Binding a Mixed Hydrophobic and Charged Site on a DUF2652 Protein

A nonpolar patch bordered by charges poses a double problem: a binder must cover the hydrocarbon surface while leaving the neighbouring ionic groups paired or solvated. Such a site occurs on a DUF2652 domain-containing protein from Flavobacteriales, the target here of an 85-residue minibinder. All structures and outcomes below are computational predictions, with no laboratory measurement behind them.

Target sequence: MNISHSAQDILHRYRNEAGAIKAEQGLILIPDVSGFTDFVPSICIEAGSYILRELLMAIMDSNRLGMKVSEVEGDAVLFYKFGLPPQIDLIIEQYEIMLKNFREKLDAIESLIDRKLNLSLKLVAHYGLFAEYAVGGFSKLYGNAVVQSHCLLKNTIQSSTYVLFTSELLNCSGSDRSFASEESYSYIDYKNRNLA

Starting binder: MSVEERRREILERVRELVEEDPYRNYDAVILFLYEISKDPDSSLEKRREGDKLYVRLRYREGGRERVLLYEVDYERKEMRLIEES

Modelled complex:
């Protein structure tokens, strides 16, 4: 088949932009602010957005796994890293660091404004197949693993403070730890834990 | 934008927030005053006395010290500017 120079230019551009998109196995890790739905209407927009920004920055500055950020989604941060998953203990440690720094920032803000905010941090960790692609300078993610991770943020865990691991992640990472388990995931509840 | 120009914009917004809903917006007022307190020669002091919280901003403008003192009354659900110099 003979392709004109113009069609070849279009195909070459498509390959450069779409051809850089590869579906790869990777970690998806989504810290999410618990209590956000009740928080938003309880405070004026200027104060609420300031507080949320500080909390999200504390989360992002706590990244110890070399993850990239795809997007900040209201009260959540979409982290990802392609390749073999870290061991579960490292993911647990990552959540604990995020929770500690989140709580420290929250305590400072509550002391400053003389108000308790009833916010906390939960986290979903998943492993699966997805792709990264660029749209307008942003790195976006596409794949069923991304959809599954977001769906798992809505679950029946009776806690505002937990780290959740999918069976897919546990099957690849392995652990001697005992976890609370549901059919498709396991989790550790931090509701009554103090971190040093 | 200059430090003084930004501060004037923040203080204008603070006045608007107090006028709109003084008690509901007290947390935003404190945050905005805190932002000003980061300026050179500026400070913010808070003191809780029973059902009242006092928030004092000090800053310098044109070589003069300025003071704003806000009172939040948790019992009456009010916020007022009670000192300005």
């Amino acid at each position: 088949m003979n392709i004109s120079h113009s069609a070849q230019d279009i195909l070459h551009r498509y390959r450069n932009e779409a051809g850089a998109i590869k579906a790869e196995q990777g970690l998806i890790l989504i810290p999410d602010v618990s209590g956000f739905t009740d928080f938003v209407p309880s405070i004026c927009i200027e104060a609420g957005s300031y507080i949320l920004r500080e909390l999200l920055m504390a989360i992002m500055d706590s990244n110890r796994l070399g993850m990239k950020v795809s997007e900040v989604e209201g009260d959540a941060v979409l982290f990802y890293k392609f390749g073999l998953p870290p061991q579960i203990d490292l993911i647990i440690e990552q959540y604990e660091i995020m929770l500690k720094n989140f709580r420290e920032k929250l305590d400072a803000i509550e002391s400053l404004i003389d108000r308790k905010l009833n916010l906390s941090l939960k986290l979903v960790a998943h492993y699966g197949l997805f792709a990264e692609y660029a749209v307008g300078g942003f790195s976006k993610l596409y794949g069923n693993a991304v959809v599954q991770s977001h769906c798992l943020l809505k679950n029946t865990i009776q806690s505002s403070t937990y780290v959740l691991f999918t069976s897919e992640l546990l099957n690849c990472s392995g652990s001697d730890r005992s976890f609370a388990s549901e059919e498709s995931y396991s989790y550790i509840d931090y509701k009554n834990r103090n971190l040093a | 934008m200059s430090v003084e120009e930004r501060r004037r914009e923040i203080l204008e917004r603070v006045r608007e927030l107090v006028e709109e809903d003084p008690y509901r917006n007290y947390d935003a007022v404190i945050l905005f005053l805190y932002e000003i307190s980061k300026d050179p020669d500026s400070s913010l002091e808070k003191r809780r006395e029973g059902d009242k919280l006092y928030v004092r901003l000090r800053y310098r403008e044109g070589g003069r010290e300025r003071v704003l003192l806000y009172e939040v009354d948790y019992e009456r659900k009010e916020m007022r500017l009670i000192e300005e110099s």

The target's Ala47, Tyr50, Ile51, Leu112 and Ile113 form the helical patch, flanked by Glu46, Glu54, Asp114 and Arg115. The binder covers it with Ala28, Ile30, Leu31 and Tyr34 of its second helix, while its Arg13, Asp27 and Arg48 form salt bridges with target Glu46, Arg115 and Asp114, respectively. Each mutant is made from, and compared with, the best design so far, called the reference.

1. Changing aspartate 27 to phenylalanine and isoleucine 30 to methionine makes predicted affinity fall sharply. In the reference, these second-helix residues contact target Ile43, Leu112 and Ile113, and the aspartate pairs with Arg115. The mutant cannot be placed reliably on the target. Lost charge pairing and added bulk are plausible causes, but the two edits cannot be separated.

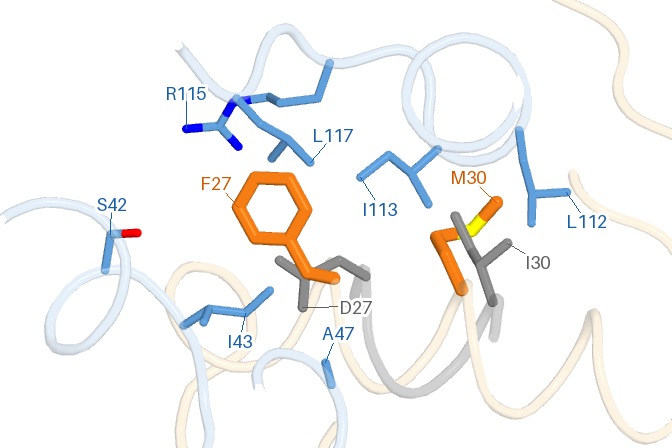
Aspartate 27 to phenylalanine and isoleucine 30 to methionine, with old side chains gray, new ones orange, and target residues including Ile43, Leu112, Ile113 and Arg115 blue. Here and below, any dashes link polar atoms that lie close in one sampled model; the text follows the consensus of the predictions, so the two can differ.

2. With aspartate 27 to asparagine and lysine 46 to leucine, the mutant ranks lower. Asn27 hydrogen-bonds to target Arg115 and the Ile113 backbone, but cannot form a salt bridge. On the binder's first strand, Leu46 still touches target Leu112 but lacks the lysine's hydrogen bond to the Ser111 backbone. Either loss could be responsible.

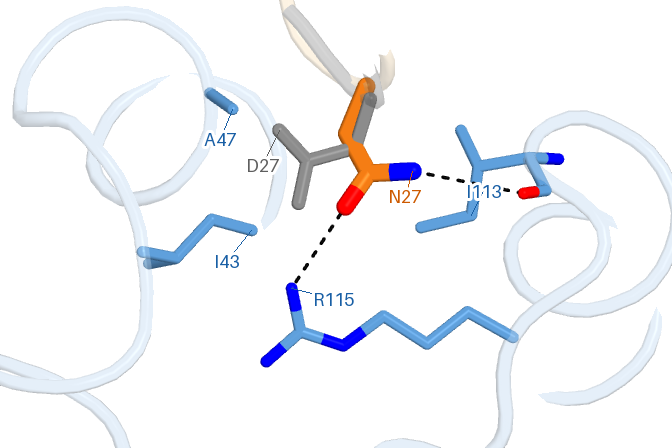
Aspartate 27 to asparagine, beside target Ile43, Ala47, Ile113 and Arg115.

3. Combining alanine 28 to tyrosine with lysine 46 to leucine is expected to give a much weaker binder. The methyl group of Ala28, on the second helix, rests against target Ala47, where a phenol ring may not fit. No dependable bound structure emerges, and this pair alone cannot assign the blame.

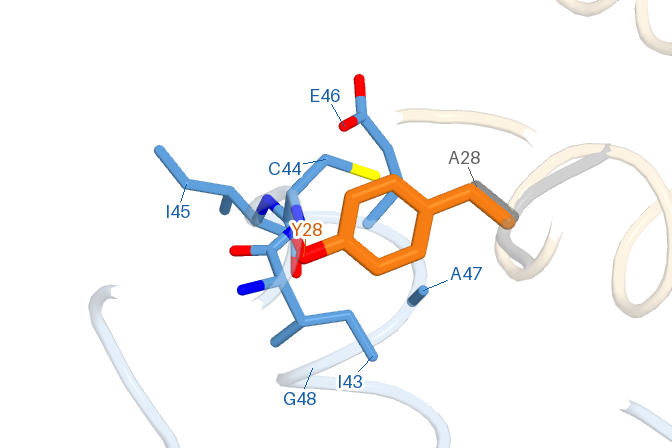
Alanine 28 to tyrosine, overlaid on the reference pose near target Cys44, Glu46 and Ala47.

4. Alanine 28 to tyrosine alone also ranks far lower. The binding geometry is again uncertain, so the tyrosine is sufficient for the damage, probably by obstructing the close approach to target Ala47. The starting design remains the reference.

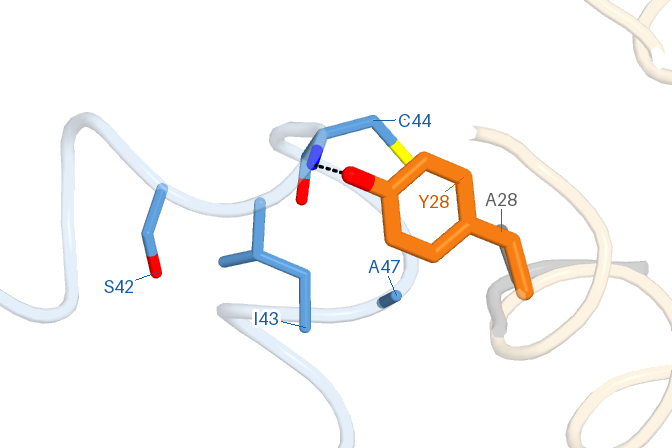
Alanine 28 to tyrosine, with target Ser42, Ile43, Cys44 and Ala47.

5. On changing asparagine 25 to lysine and glycine 62 to aspartate, predicted affinity rises. Asn25, on the second helix, only grazes target Cys44, whereas Lys25 lies against Cys44 and Glu46 and forms a salt bridge with the latter. Asp62 sits in a loop without lasting target contact, making the lysine the likelier contributor, though neither edit is isolated. The gain comes despite binder Glu20 and Glu35 now lying near the like charges of target Glu46 and Glu54. This mutant becomes the reference.

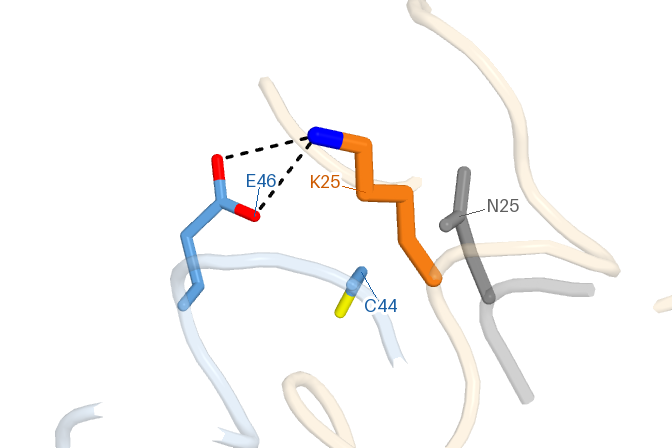
Asparagine 25 to lysine, beside target Cys44 and Glu46.

6. In this new background, alanine 28 to tyrosine lowers predicted affinity steeply. The reference alanine now touches both Glu46 and Ala47 of the target, and its replacement leaves no trustworthy model of the complex. The added salt bridge nearby apparently cannot offset the ring's bulk.

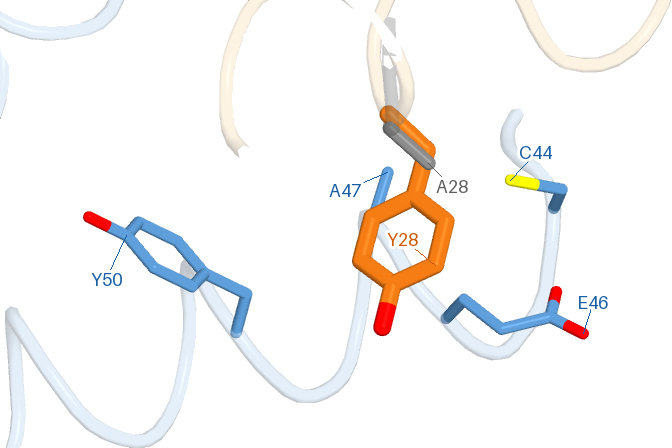
Alanine 28 to tyrosine, with target Cys44, Glu46, Ala47 and Tyr50.

7. The mutant carrying arginine 24 to alanine and leucine 31 to valine ranks lower. Binder position 24 only brushes target Cys44 with either side chain. Leu31, however, spans target Ala47, Tyr50, Ile51 and Ile113, and the shorter valine reaches only Ala47 and Tyr50. An underfilled patch is the likely explanation, although the arginine edit may contribute. A new salt bridge from binder Lys38 to target Glu54 does not rescue the design.

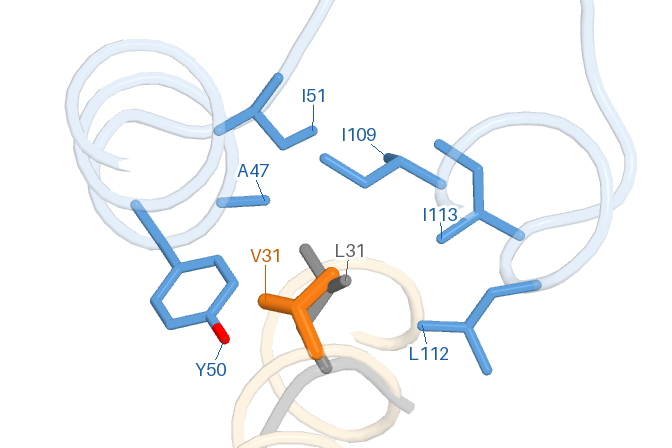
Leucine 31 to valine, among target Ala47, Tyr50, Ile51 and Ile113.

8. Tyrosine 34 to phenylalanine leaves predicted affinity essentially unchanged. Either ring, projecting from the second helix, lies against target Leu112, which suggests that the hydroxyl adds little. The reference keeps its tyrosine.

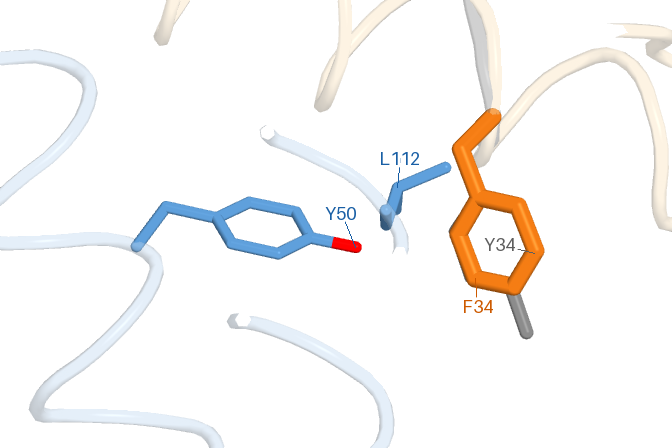
Tyrosine 34 to phenylalanine, beside target Tyr50 and Leu112.

9. Aspartate 27 to glutamate is expected to make a stronger binder. Glu27 retains the contacts with target Ile43 and Ile113 and the salt bridge to Arg115, while binder Ile30 regains a contact with target Leu112 lost in mutant 5. The extra methylene may let the charges pair with the helix seated more comfortably. The edit is carried forward.

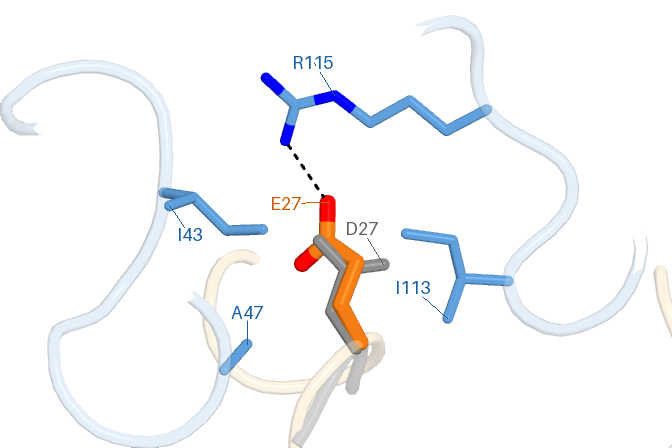
Aspartate 27 to glutamate, with target Ile43, Ala47, Ile113 and Arg115.

10. Introduced alongside Glu27, alanine 28 to tyrosine ranks far below the reference. This time the ring is modelled against the alanine's own partners, target Glu46 and Ala47, but binder Leu17 loses its contact with Glu46. This again fits crowding: touching the same residues does not guarantee an equally good fit.

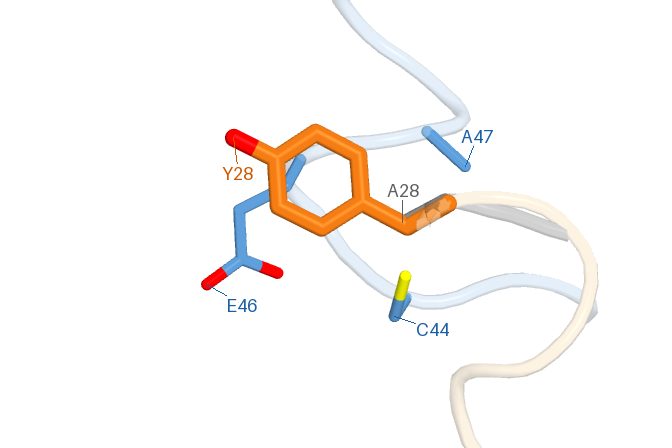
Alanine 28 to tyrosine, near target Cys44, Glu46 and Ala47.

11. With tyrosine 26 to arginine, predicted affinity rises greatly. The contacts do not explain this: Tyr26, on the second helix, merely skims target Ile113 and Arg115, and Arg26 has no persistent partner on the target. Longer-range electrostatics or an effect on the binder's own fold is conceivable. The mutant becomes the reference.

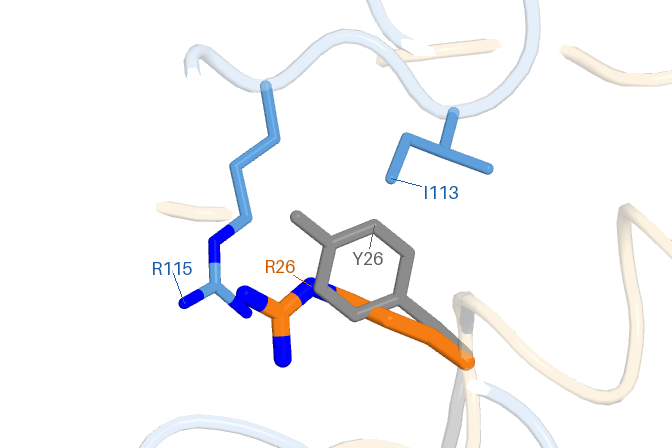
Tyrosine 26 to arginine, with target Ile113 and Arg115.

12. Leucine 31 to phenylalanine yields what is expected to be a weaker binder. The ring keeps the leucine's partners and also reaches target Ile109 and Leu112. However, binder Glu35 no longer rests against target Tyr50, and binder Lys46 loses its hydrogen bond to target Ser111. The larger group seems to win contacts at its neighbours' expense.

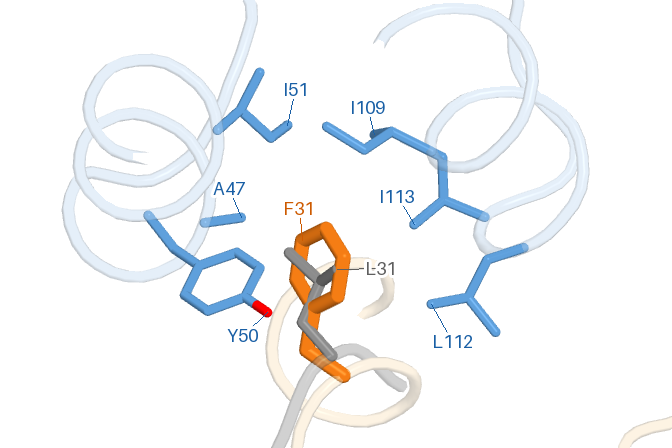
Leucine 31 to phenylalanine, among target Ala47, Tyr50, Ile51, Ile109, Leu112 and Ile113.

13. Changing leucine 17 to histidine makes predicted affinity fall. This first-helix position still touches target Glu46, but that glutamate loses its salt bridge with binder Arg13 and its packing with binder Lys25. The imidazole may disturb the arrangement around the acid, at a cost that outweighs the greater distance from binder Glu20.

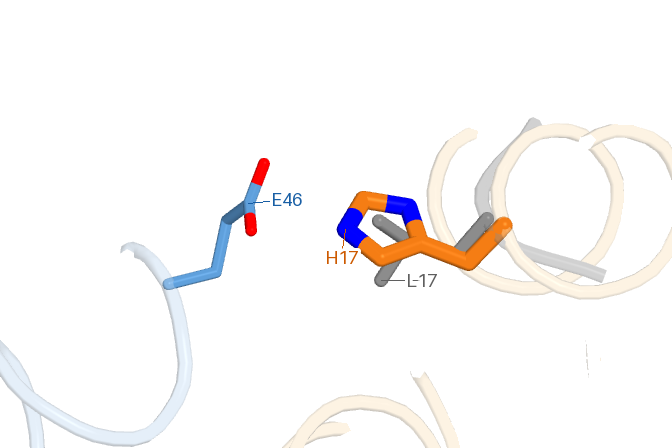
Leucine 17 to histidine, beside target Glu46.

14. Leucine 31 to glutamate ranks far lower. No reliable bound arrangement is found, presumably because a carboxylate would have to shed its water among target Ala47, Tyr50, Ile51 and Ile113, none of which offers a countercharge.

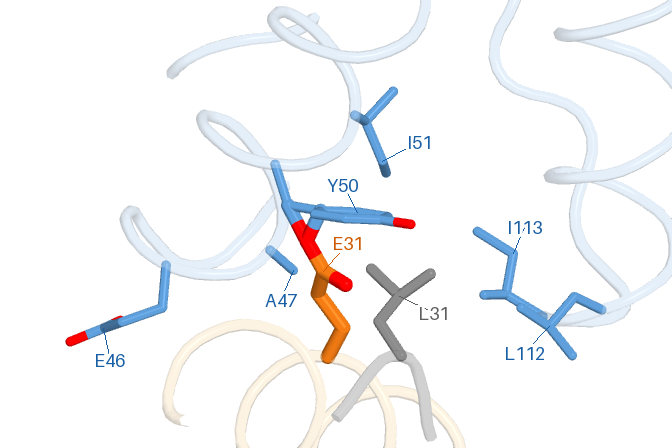
Leucine 31 to glutamate, with target Glu46, Ala47, Tyr50, Ile51 and Ile113.

15. Together, leucine 44 to threonine and tyrosine 74 to asparagine lower predicted affinity. In the reference, Leu44 on the first strand lightly touches target Leu112, and Tyr74 reaches from a loop to hydrogen-bond with target Asp114. Neither replacement holds a target contact, and binder Ile30 parts from Leu112. The lost hydrogen bond is a reasonable suspect, though it is not tested alone.

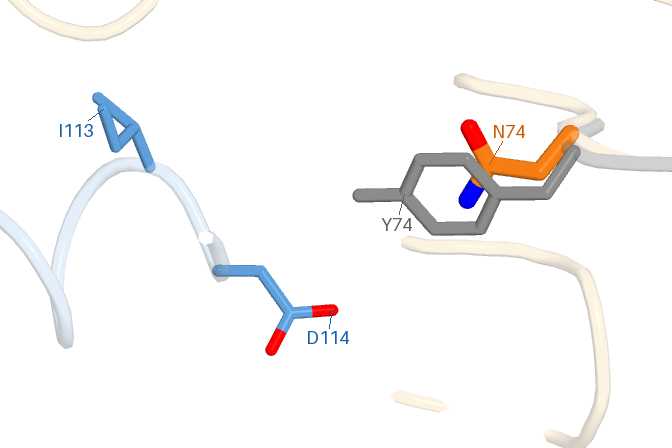
Tyrosine 74 to asparagine, near target Ile113 and Asp114.

The best design overall is mutant 11, which ranks far higher than the start and has a confidently predicted interface. It carries asparagine 25 to lysine, tyrosine 26 to arginine, aspartate 27 to glutamate and glycine 62 to aspartate.

Final binder: MSVEERRREILERVRELVEEDPYRKREAVILFLYEISKDPDSSLEKRREGDKLYVRLRYREDGRERVLLYEVDYERKEMRLIEES

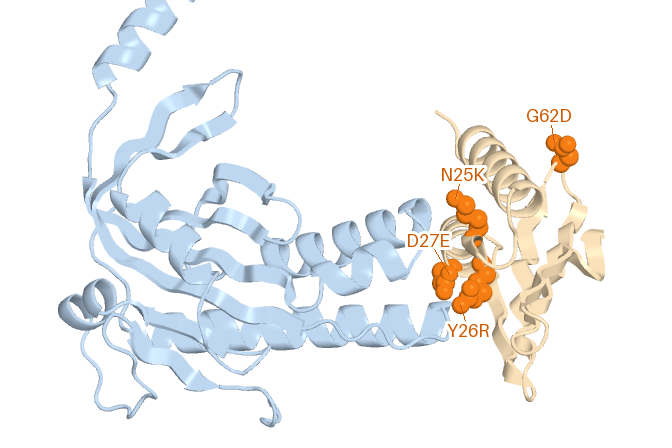
The whole final complex, with the target pale blue, the binder pale orange and side chains that differ from the start as orange spheres.

Against this target, the predictions favor a closely fitted helix with a small residue at binder position 28, facing target Ala47, and a medium-sized aliphatic one at 31, where leucine suits the patch best. Binder Ile30 and an aromatic ring at 34, with or without a hydroxyl, cover target Leu112.

At the rim, they favor complementary polar groups. An acid at binder position 27, preferably glutamate, meets target Arg115; binder Arg13 and Lys25, with Leu17 alongside, surround target Glu46; and binder Lys46, Arg48 and Tyr74 engage the target's Ser111 backbone and Asp114. Arginine is strongly preferred to tyrosine at 26, for reasons the contacts leave open. The changes to avoid are a bulky ring at 28, an acid or aromatic at 31, and histidine at 17. On the less direct evidence of paired edits, the predictions also disfavor shortening Leu31, neutralizing position 27, or giving up the hydrogen bonds from 46 and 74.